Q: What is the target, and where does the binder sit on it?

A: It is a Fic family protein from Lactobacillus. The site combines a helical surface with neighboring strand and loop segments.

Q: The binder is an 85-residue minibinder, and these are the sequences.

Target: MDLVKEYDRIVCESLCDKPGEIRSYPVRITGTDYKPGMPAIEKIEEVLQLAKEIDHPIKQGFYLFGHIARERWFNDGNKRTAQLVANHVFVQNNAAMLAVPVEERENFWHKLVEFYETGQQDDLNDFLYKTSIGIMPGGLTMEKTREIE

Starting binder: MSELEKLKEKAEKEMLELIKQGKGKEFLKVFEELINKLPEDQKKVMEPFYNWFKDWYDKHGDKKGFSDGMEFAIIAFMAILKGMQ

In silico complex, binder last:
Amino acid sequence: MDLVKEYDRIVCESLCDKPGEIRSYPVRITGTDYKPGMPAIEKIEEVLQLAKEIDHPIKQGFYLFGHIARERWFNDGNKRTAQLVANHVFVQNNAAMLAVPVEERENFWHKLVEFYETGQQDDLNDFLYKTSIGIMPGGLTMEKTREIE
Amino acid sequence: MSELEKLKEKAEKEMLELIKQGKGKEFLKVFEELINKLPEDQKKVMEPFYNWFKDWYDKHGDKKGFSDGMEFAIIAFMAILKGMQ
């Protein structure tokens, strides 16, 4: 929990309302009619605990990315925080790095909107793996991740 | 704050600024200089990340793919590095 909050504080750079605090009011996502429910600290803690049970680092990172980004745990910076948290998991396990190329920004947004509206993360994960993941030497591949799922 | 911690903070700030400007060559130089000043155990952790960025830059740097998403990777691996000491 504390690390995820710290990443939201960093990405907000004092430009957001209550950086690093769990959201206490409704938010909207530009470009979609999907409306995230209110976050609950108990449910966030459950997600973080379940994430520790995921034994593949890329799968764990994508799991956390999806929950943070779609559920919108913070007042702002949720997409950026989700990318940071995924990267932390990947880097900590020497598995990969995630960096969305500039030319893929529009496609990334479309995949995000589809994920937000449907709750289905497979197409987003496939997109990120193909365009935005650099596997570290000796790291696990997405083919291994898909076998585990 | 120790001299090593000051080095890491300064290097992180410089690397993030260079990436925001799209200055991949200068970023890699600062990153290499940081690695050369690290204790051996930390150097070994960071070298794969340097090699990854260099490989990415060699393949994509001229096409603007280097700058936007790399910020988050830099913040993450610098957080890991700073947690080592």

How do they meet?

A: Binder helix 3 lays aromatic side chains over target V91, M97, P101 and M136. Helix 4 runs along target Y7, Q83, L84, N87 and Q92, and its D68 forms a salt bridge with target R105. All structures and effects here come from computation, not from experiment.

Q: The starting binder is the first incumbent, the design a candidate is built on and compared with. Its I80, in helix 4, rests against target H88, V91 and Q92. What does I80K do?

A: The modelled interface improves greatly, and this becomes the incumbent. The lysine still lies against target V91 and Q92, and now hydrogen bonds to their backbones and to N94. Its long stem and charged tip probably suit a patch offering both packing and polar partners. Elsewhere, binder K20 gains a salt bridge with target E13.

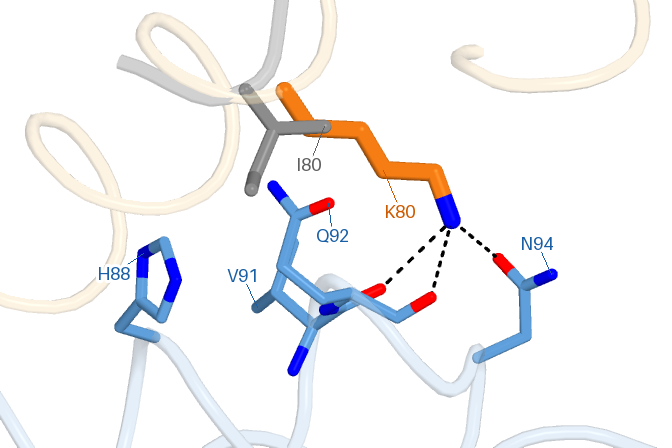
I80K beside target H88, V91, Q92 and N94, with the old side chain gray, the new one orange and target residues blue. Only one of the repeated predictions is pictured each time, with dashes for its possible hydrogen bonds; only those that persist from model to model count as bonds in the text.

Q: Binder I75, also in helix 4, touches target L84. How does I75F fare?

A: It is expected to be a weaker binder, so I75 stays. The ring reaches target Y7 and I10 as well as L84, so lost contacts are no explanation. It may be too bulky.

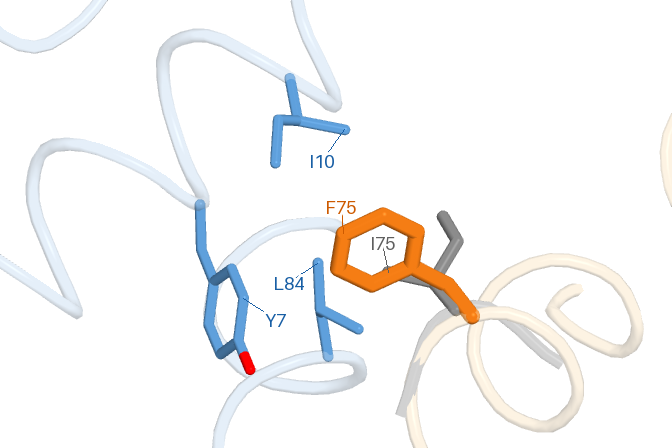
I75F with target Y7, I10 and L84.

Q: Binder F72, in helix 4, covers target V11, R80, Q83 and L84, while binder K80 bonds to target V91, Q92 and N94. What about F72K+K80R?

A: The pair is computed to be unfavorable and is dropped. The new lysine touches only target R80 and Q83, and the new arginine meets V91 and Q92 without hydrogen bonding. Either the missing bonds or a positive charge beside target R80 could be responsible.

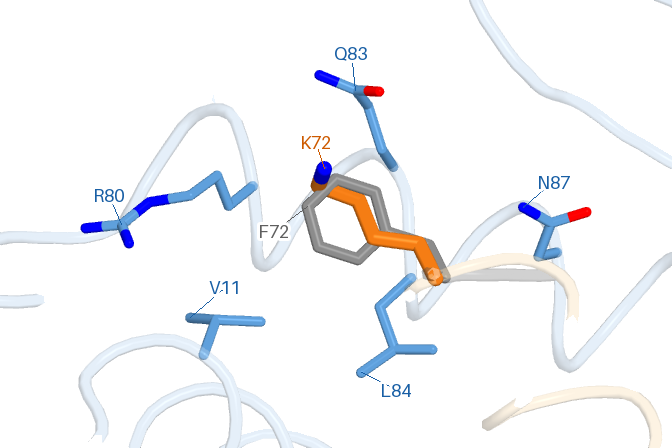
F72K among target V11, R80, Q83 and L84.

Q: I75M+K80V changes the binder's contact with target L84 and the hydrogen-bonding lysine. What follows?

A: The modelled interface deteriorates sharply, and the incumbent stands. Methionine touches target I10 and L84. Valine meets target V91 and Q92 without hydrogen bonds, and the salt bridge to target E13 disappears. Losing the lysine's bonds is the likeliest cause, though the methionine may contribute.

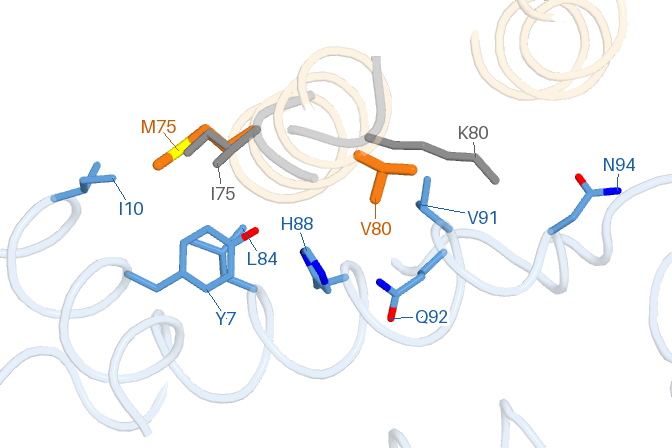
I75M+K80V with target I10, L84, V91, Q92 and N94.

Q: Binder G65, in a loop, only grazes target V102, while binder F72 spans target V11, R80, Q83 and L84. What comes of G65K+F72Q?

A: The modelled interface is essentially unchanged, so neither change is kept. Lysine hardly reaches target V102, and glutamine retains the ring's partners except V11. Binder D68 gains a salt bridge with target K79. Position 72 seems not to require a ring.

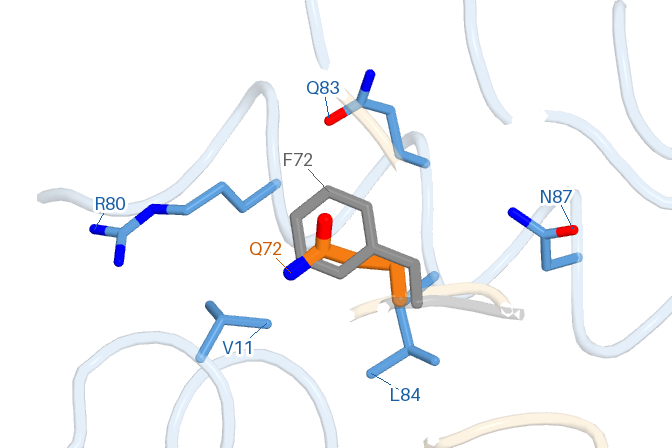
F72Q next to target V11, R80, Q83 and L84.

Q: Binder F49, in helix 3, lies over target V91, M97 and M136, and binder A76, in helix 4, meets target N87 and V91. What happens with F49L+A76V?

A: It is computed to be strongly unfavorable and is discarded. No reliable bound arrangement emerges, so there are no contacts to interpret. Losing the ring, crowding the alanine's space, or both could be to blame.

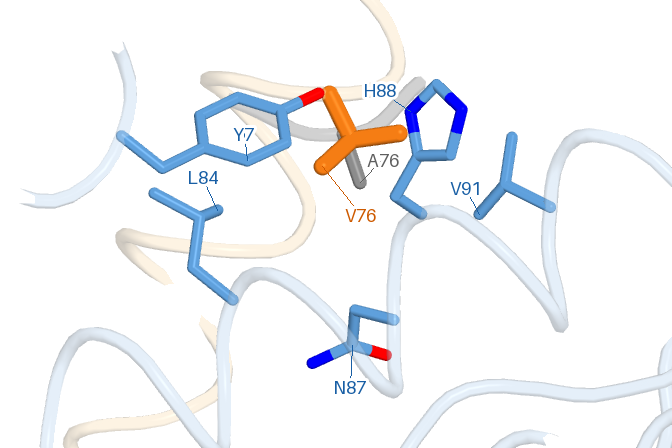
A76V with target L84, N87, H88 and V91.

Q: F72L+A73D replaces the ring over target V11, R80, Q83 and L84, and the neighboring alanine, which touches target M97. How does it compare?

A: It is computed to be about neutral, leaving the incumbent in place. Leucine sits against target Q83 and L84, while aspartate keeps M97 and hydrogen bonds to target N87. That bond may offset the cost of partly burying a charge.

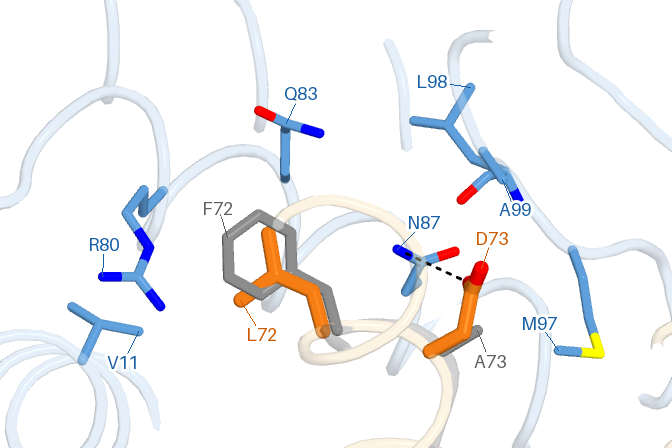
F72L+A73D near target Q83, N87 and M97.

Q: And F72Y+I75F, at two binder positions that both touch target L84?

A: The modelled interface deteriorates, so the pair is dropped. Tyrosine keeps the old ring's partners, and binder F75 again adds target Y7 and I10. Since I75F is unfavorable alone, it is the likelier cause.

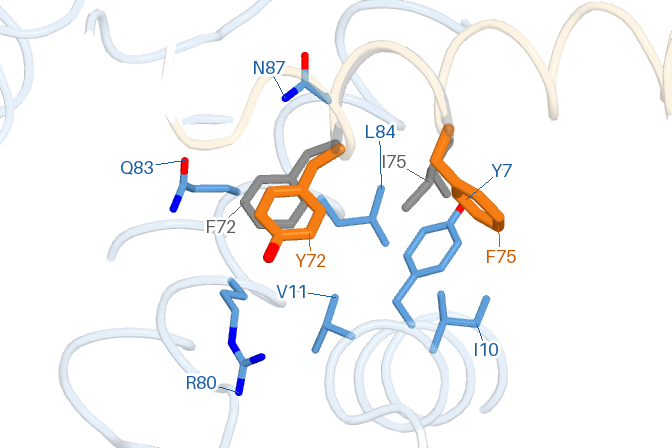
F72Y+I75F with target Y7, I10, V11, R80 and L84.

Q: In binder helix 4, G69 only brushes target Q83, L98, A99 and V100, and binder F77 scarcely meets target V91 and M97. What does G69Q+F77V give?

A: This candidate is expected to be a much stronger binder and becomes the incumbent. Glutamine lies along target A99 and V100, hydrogen bonding to Q83 and the V100 backbone. Valine settles against target V91 and M97. One plausibly fills a polar gap while the other fits more snugly, but their contributions cannot be separated.

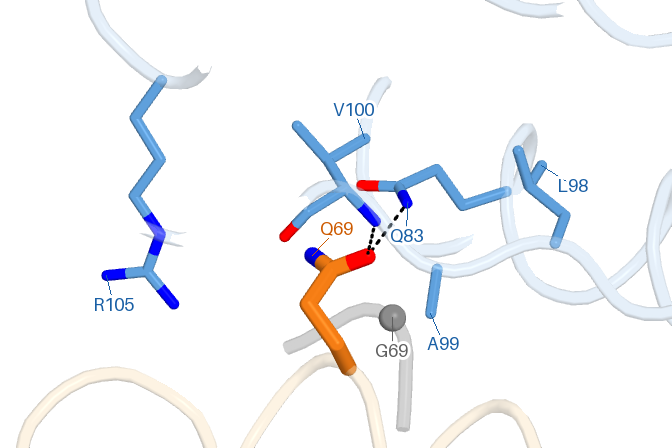
G69Q among target Q83, L98, A99 and V100.

Q: Binder F49 covers target V91, M97 and M136, and binder F72 now touches target V11 and R80. What about F49Y+F72Y?

A: The modelled interface holds level, and the incumbent stays. Both rings keep their partners. Binder Y49 adds hydrogen bonds to target N94 and the V91 backbone, while binder Y72 reaches target L84. The bonds may merely repay the cost of shedding water.

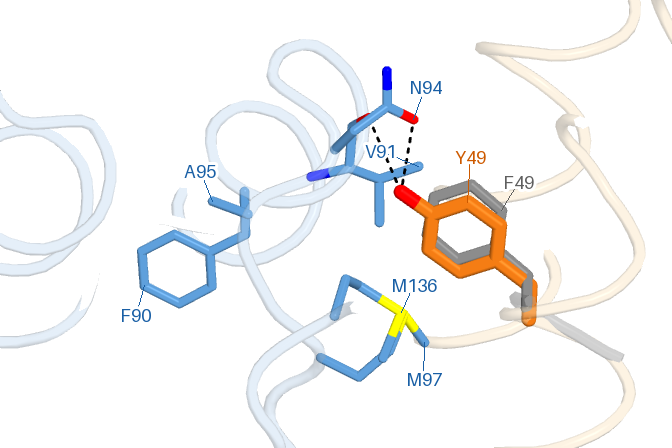
F49Y beside target V91, N94, M97 and M136.

Q: The backbone of binder G65 now bonds to target R105, with binder F72 still on target V11 and R80. How does G65E+F72L do?

A: It is computed to be favorable and takes over as incumbent. Glutamate keeps the backbone bond, leucine touches target R80 and Q83, and binder K80 regains a bond to the target V91 backbone. Negative charge near target R105 might help, but neither change is isolated.

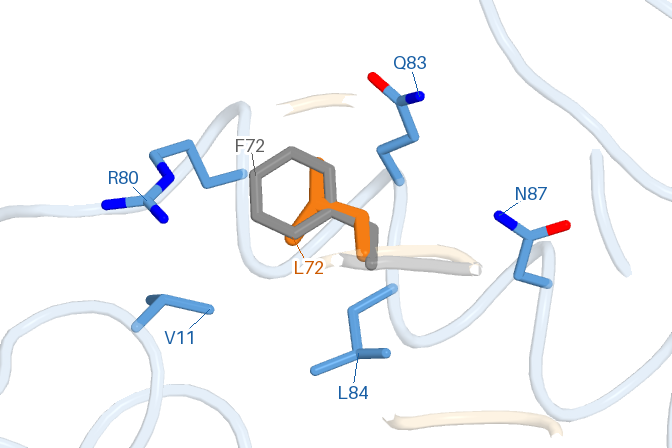
F72L with target V11, R80 and Q83.

Q: F49I+F66W alters the ring on target V91, M97 and M136, and a binder loop residue against target V102. What is the result?

A: A weaker binder is expected, and neither change is kept. Tryptophan still touches target V102, but isoleucine retains only M97. Reduced coverage of that hydrophobic patch is the probable cost.

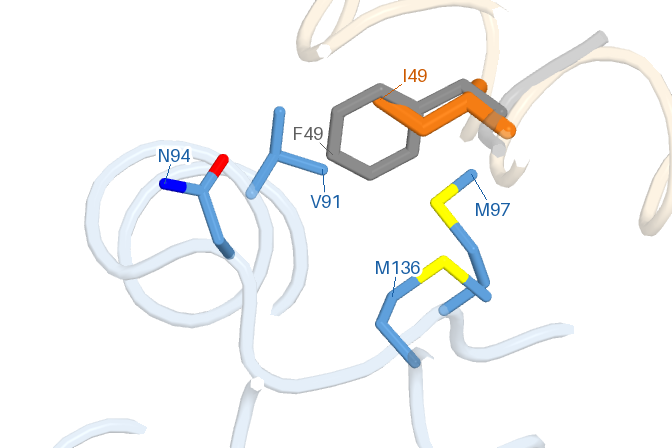
F49I near target V91, M97 and M136.

Q: Binder P48, in helix 3, touches target P137, and binder A76 meets target N87 and V91. What of P48L+A76Q?

A: The modelled interface deteriorates, so the incumbent remains. Leucine adds target M136 and M142, and glutamine hydrogen bonds to target Y7, N87 and the L84 backbone. However, the salt bridges to target E13 and R105 vanish, suggesting that the larger side chains shift the binder.

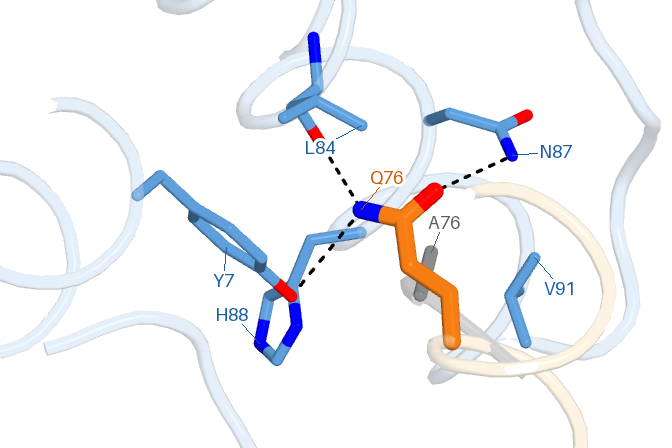
A76Q with target Y7, L84, N87 and V91.

Q: Binder I75 now touches target Y7 and L84, and binder K80 bonds to target V91, Q92 and N94. How does I75V+K80R compare?

A: Predicted binding is about the same, and the pair is not adopted. Valine adds target I10. This time arginine hydrogen bonds to target N94 and the V91 backbone, which may let it stand in for lysine.

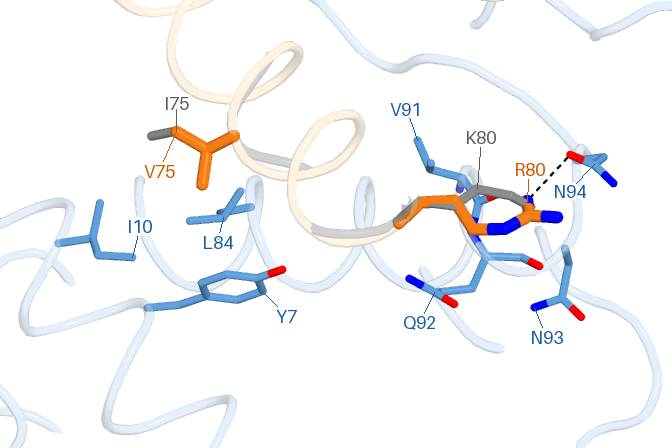
I75V+K80R beside target Y7, I10, L84, V91 and N94.

Q: F49L+A76D changes the ring over target V91, M97 and M136, and the alanine against target N87 and V91. What happens?

A: It is expected to be a far weaker binder and is rejected. Leucine keeps only target M97. Aspartate bonds to target N87 and presses against L84 and H88. Lost hydrophobic cover and a confined charge may both contribute.

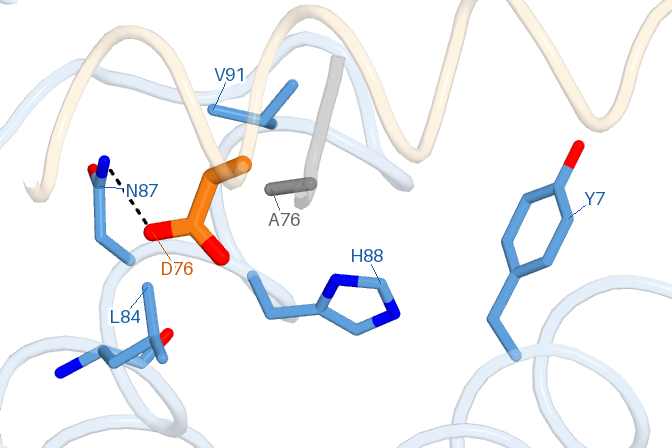
A76D among target L84, N87 and H88.

Q: In binder helix 3, W52 covers target M97, A99 and M136, and binder W56 covers target A99 and P101. What about W52H+W56Y?

A: The pair is computed to be unfavorable, so both tryptophans stay. Histidine touches target M97, G134 and M136, and tyrosine bonds to the target V100 backbone. Neither covers A99 or P101, so the broader rings probably serve better.

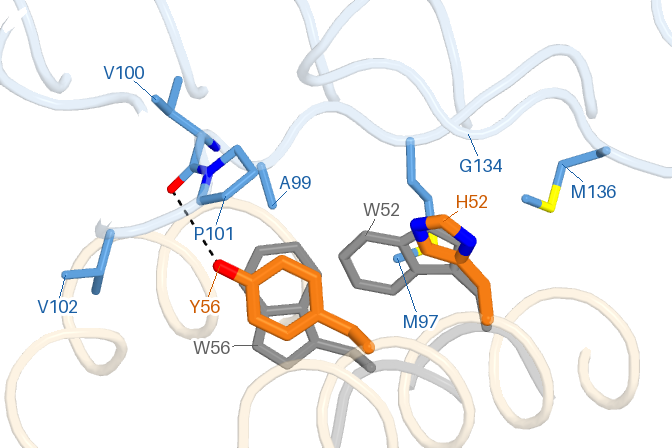
W52H+W56Y with target M97, A99, V100, P101 and M136.

Q: Binder E65 bonds through its backbone to target R105, and binder Q69 bonds to target Q83 and V100. What does E65S+Q69Y do?

A: The modelled interface deteriorates severely, and the incumbent holds. Serine makes no lasting target contact, while tyrosine lies against target Q83, A99 and V100 without hydrogen bonding. Packing apparently cannot replace the bonds lost at these positions.

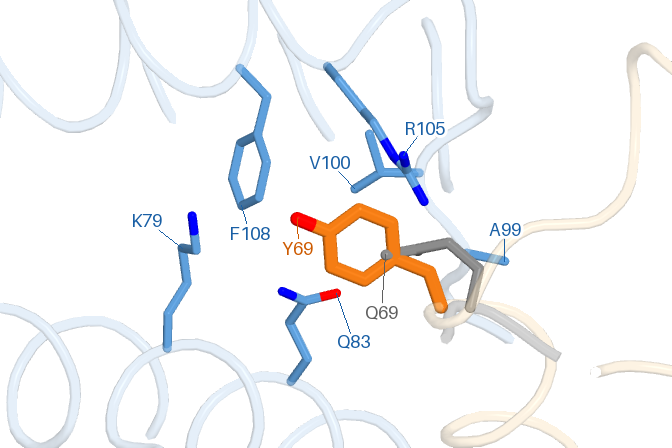
Q69Y next to target Q83, A99 and V100.

Q: Binder A79, in helix 4, only skims target Y7, H88 and Q92. How does A79S fare?

A: It is computed to be roughly neutral and is not kept. Serine hydrogen bonds to target Y7, perhaps at an edge where water serves equally well.

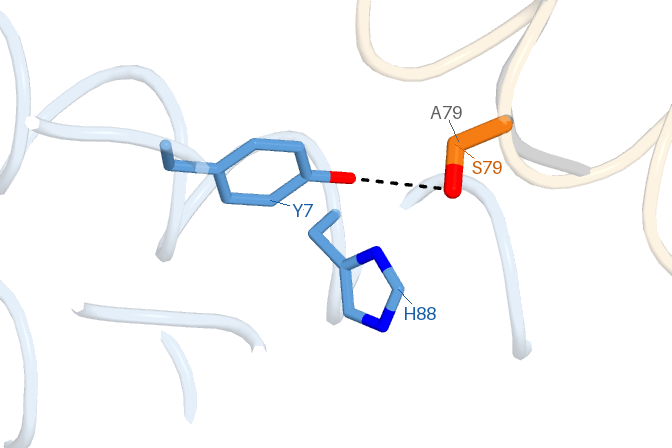
A79S with target Y7 and H88.

Q: Which design comes out best overall?

A: The one carrying G65E+G69Q+F72L+F77V+I80K. Its interface is confidently modelled, and it is expected to be a much stronger binder than the start.

Final binder: MSELEKLKEKAEKEMLELIKQGKGKEFLKVFEELINKLPEDQKKVMEPFYNWFKDWYDKHGDKKEFSDQMELAIIAVMAKLKGMQ

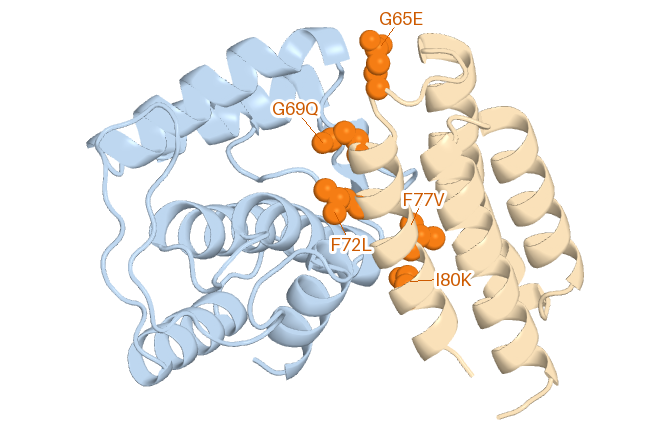
The final complex, with the target pale blue, the binder pale orange and side chains that differ from the start as orange spheres.

Q: What does this target want from a binder?

A: The predictions favor an aromatic patch flanked by hydrogen bonds. Binder F49, W52 and W56 cover target V91, M97, A99, P101 and M136. Lysine at binder position 80 reaches target N94 and nearby backbone, and glutamine at 69 links target Q83 and V100. Compact side chains suit binder positions 75, 76 and 77, while 72 tolerates several kinds.

The predictions disfavor phenylalanine at binder position 75 and a purely hydrophobic residue at 80. On the evidence of paired changes, they also argue against aliphatic residues at 49, smaller rings at 52 and 56, tyrosine at 69, and enlarging the alanine at 76.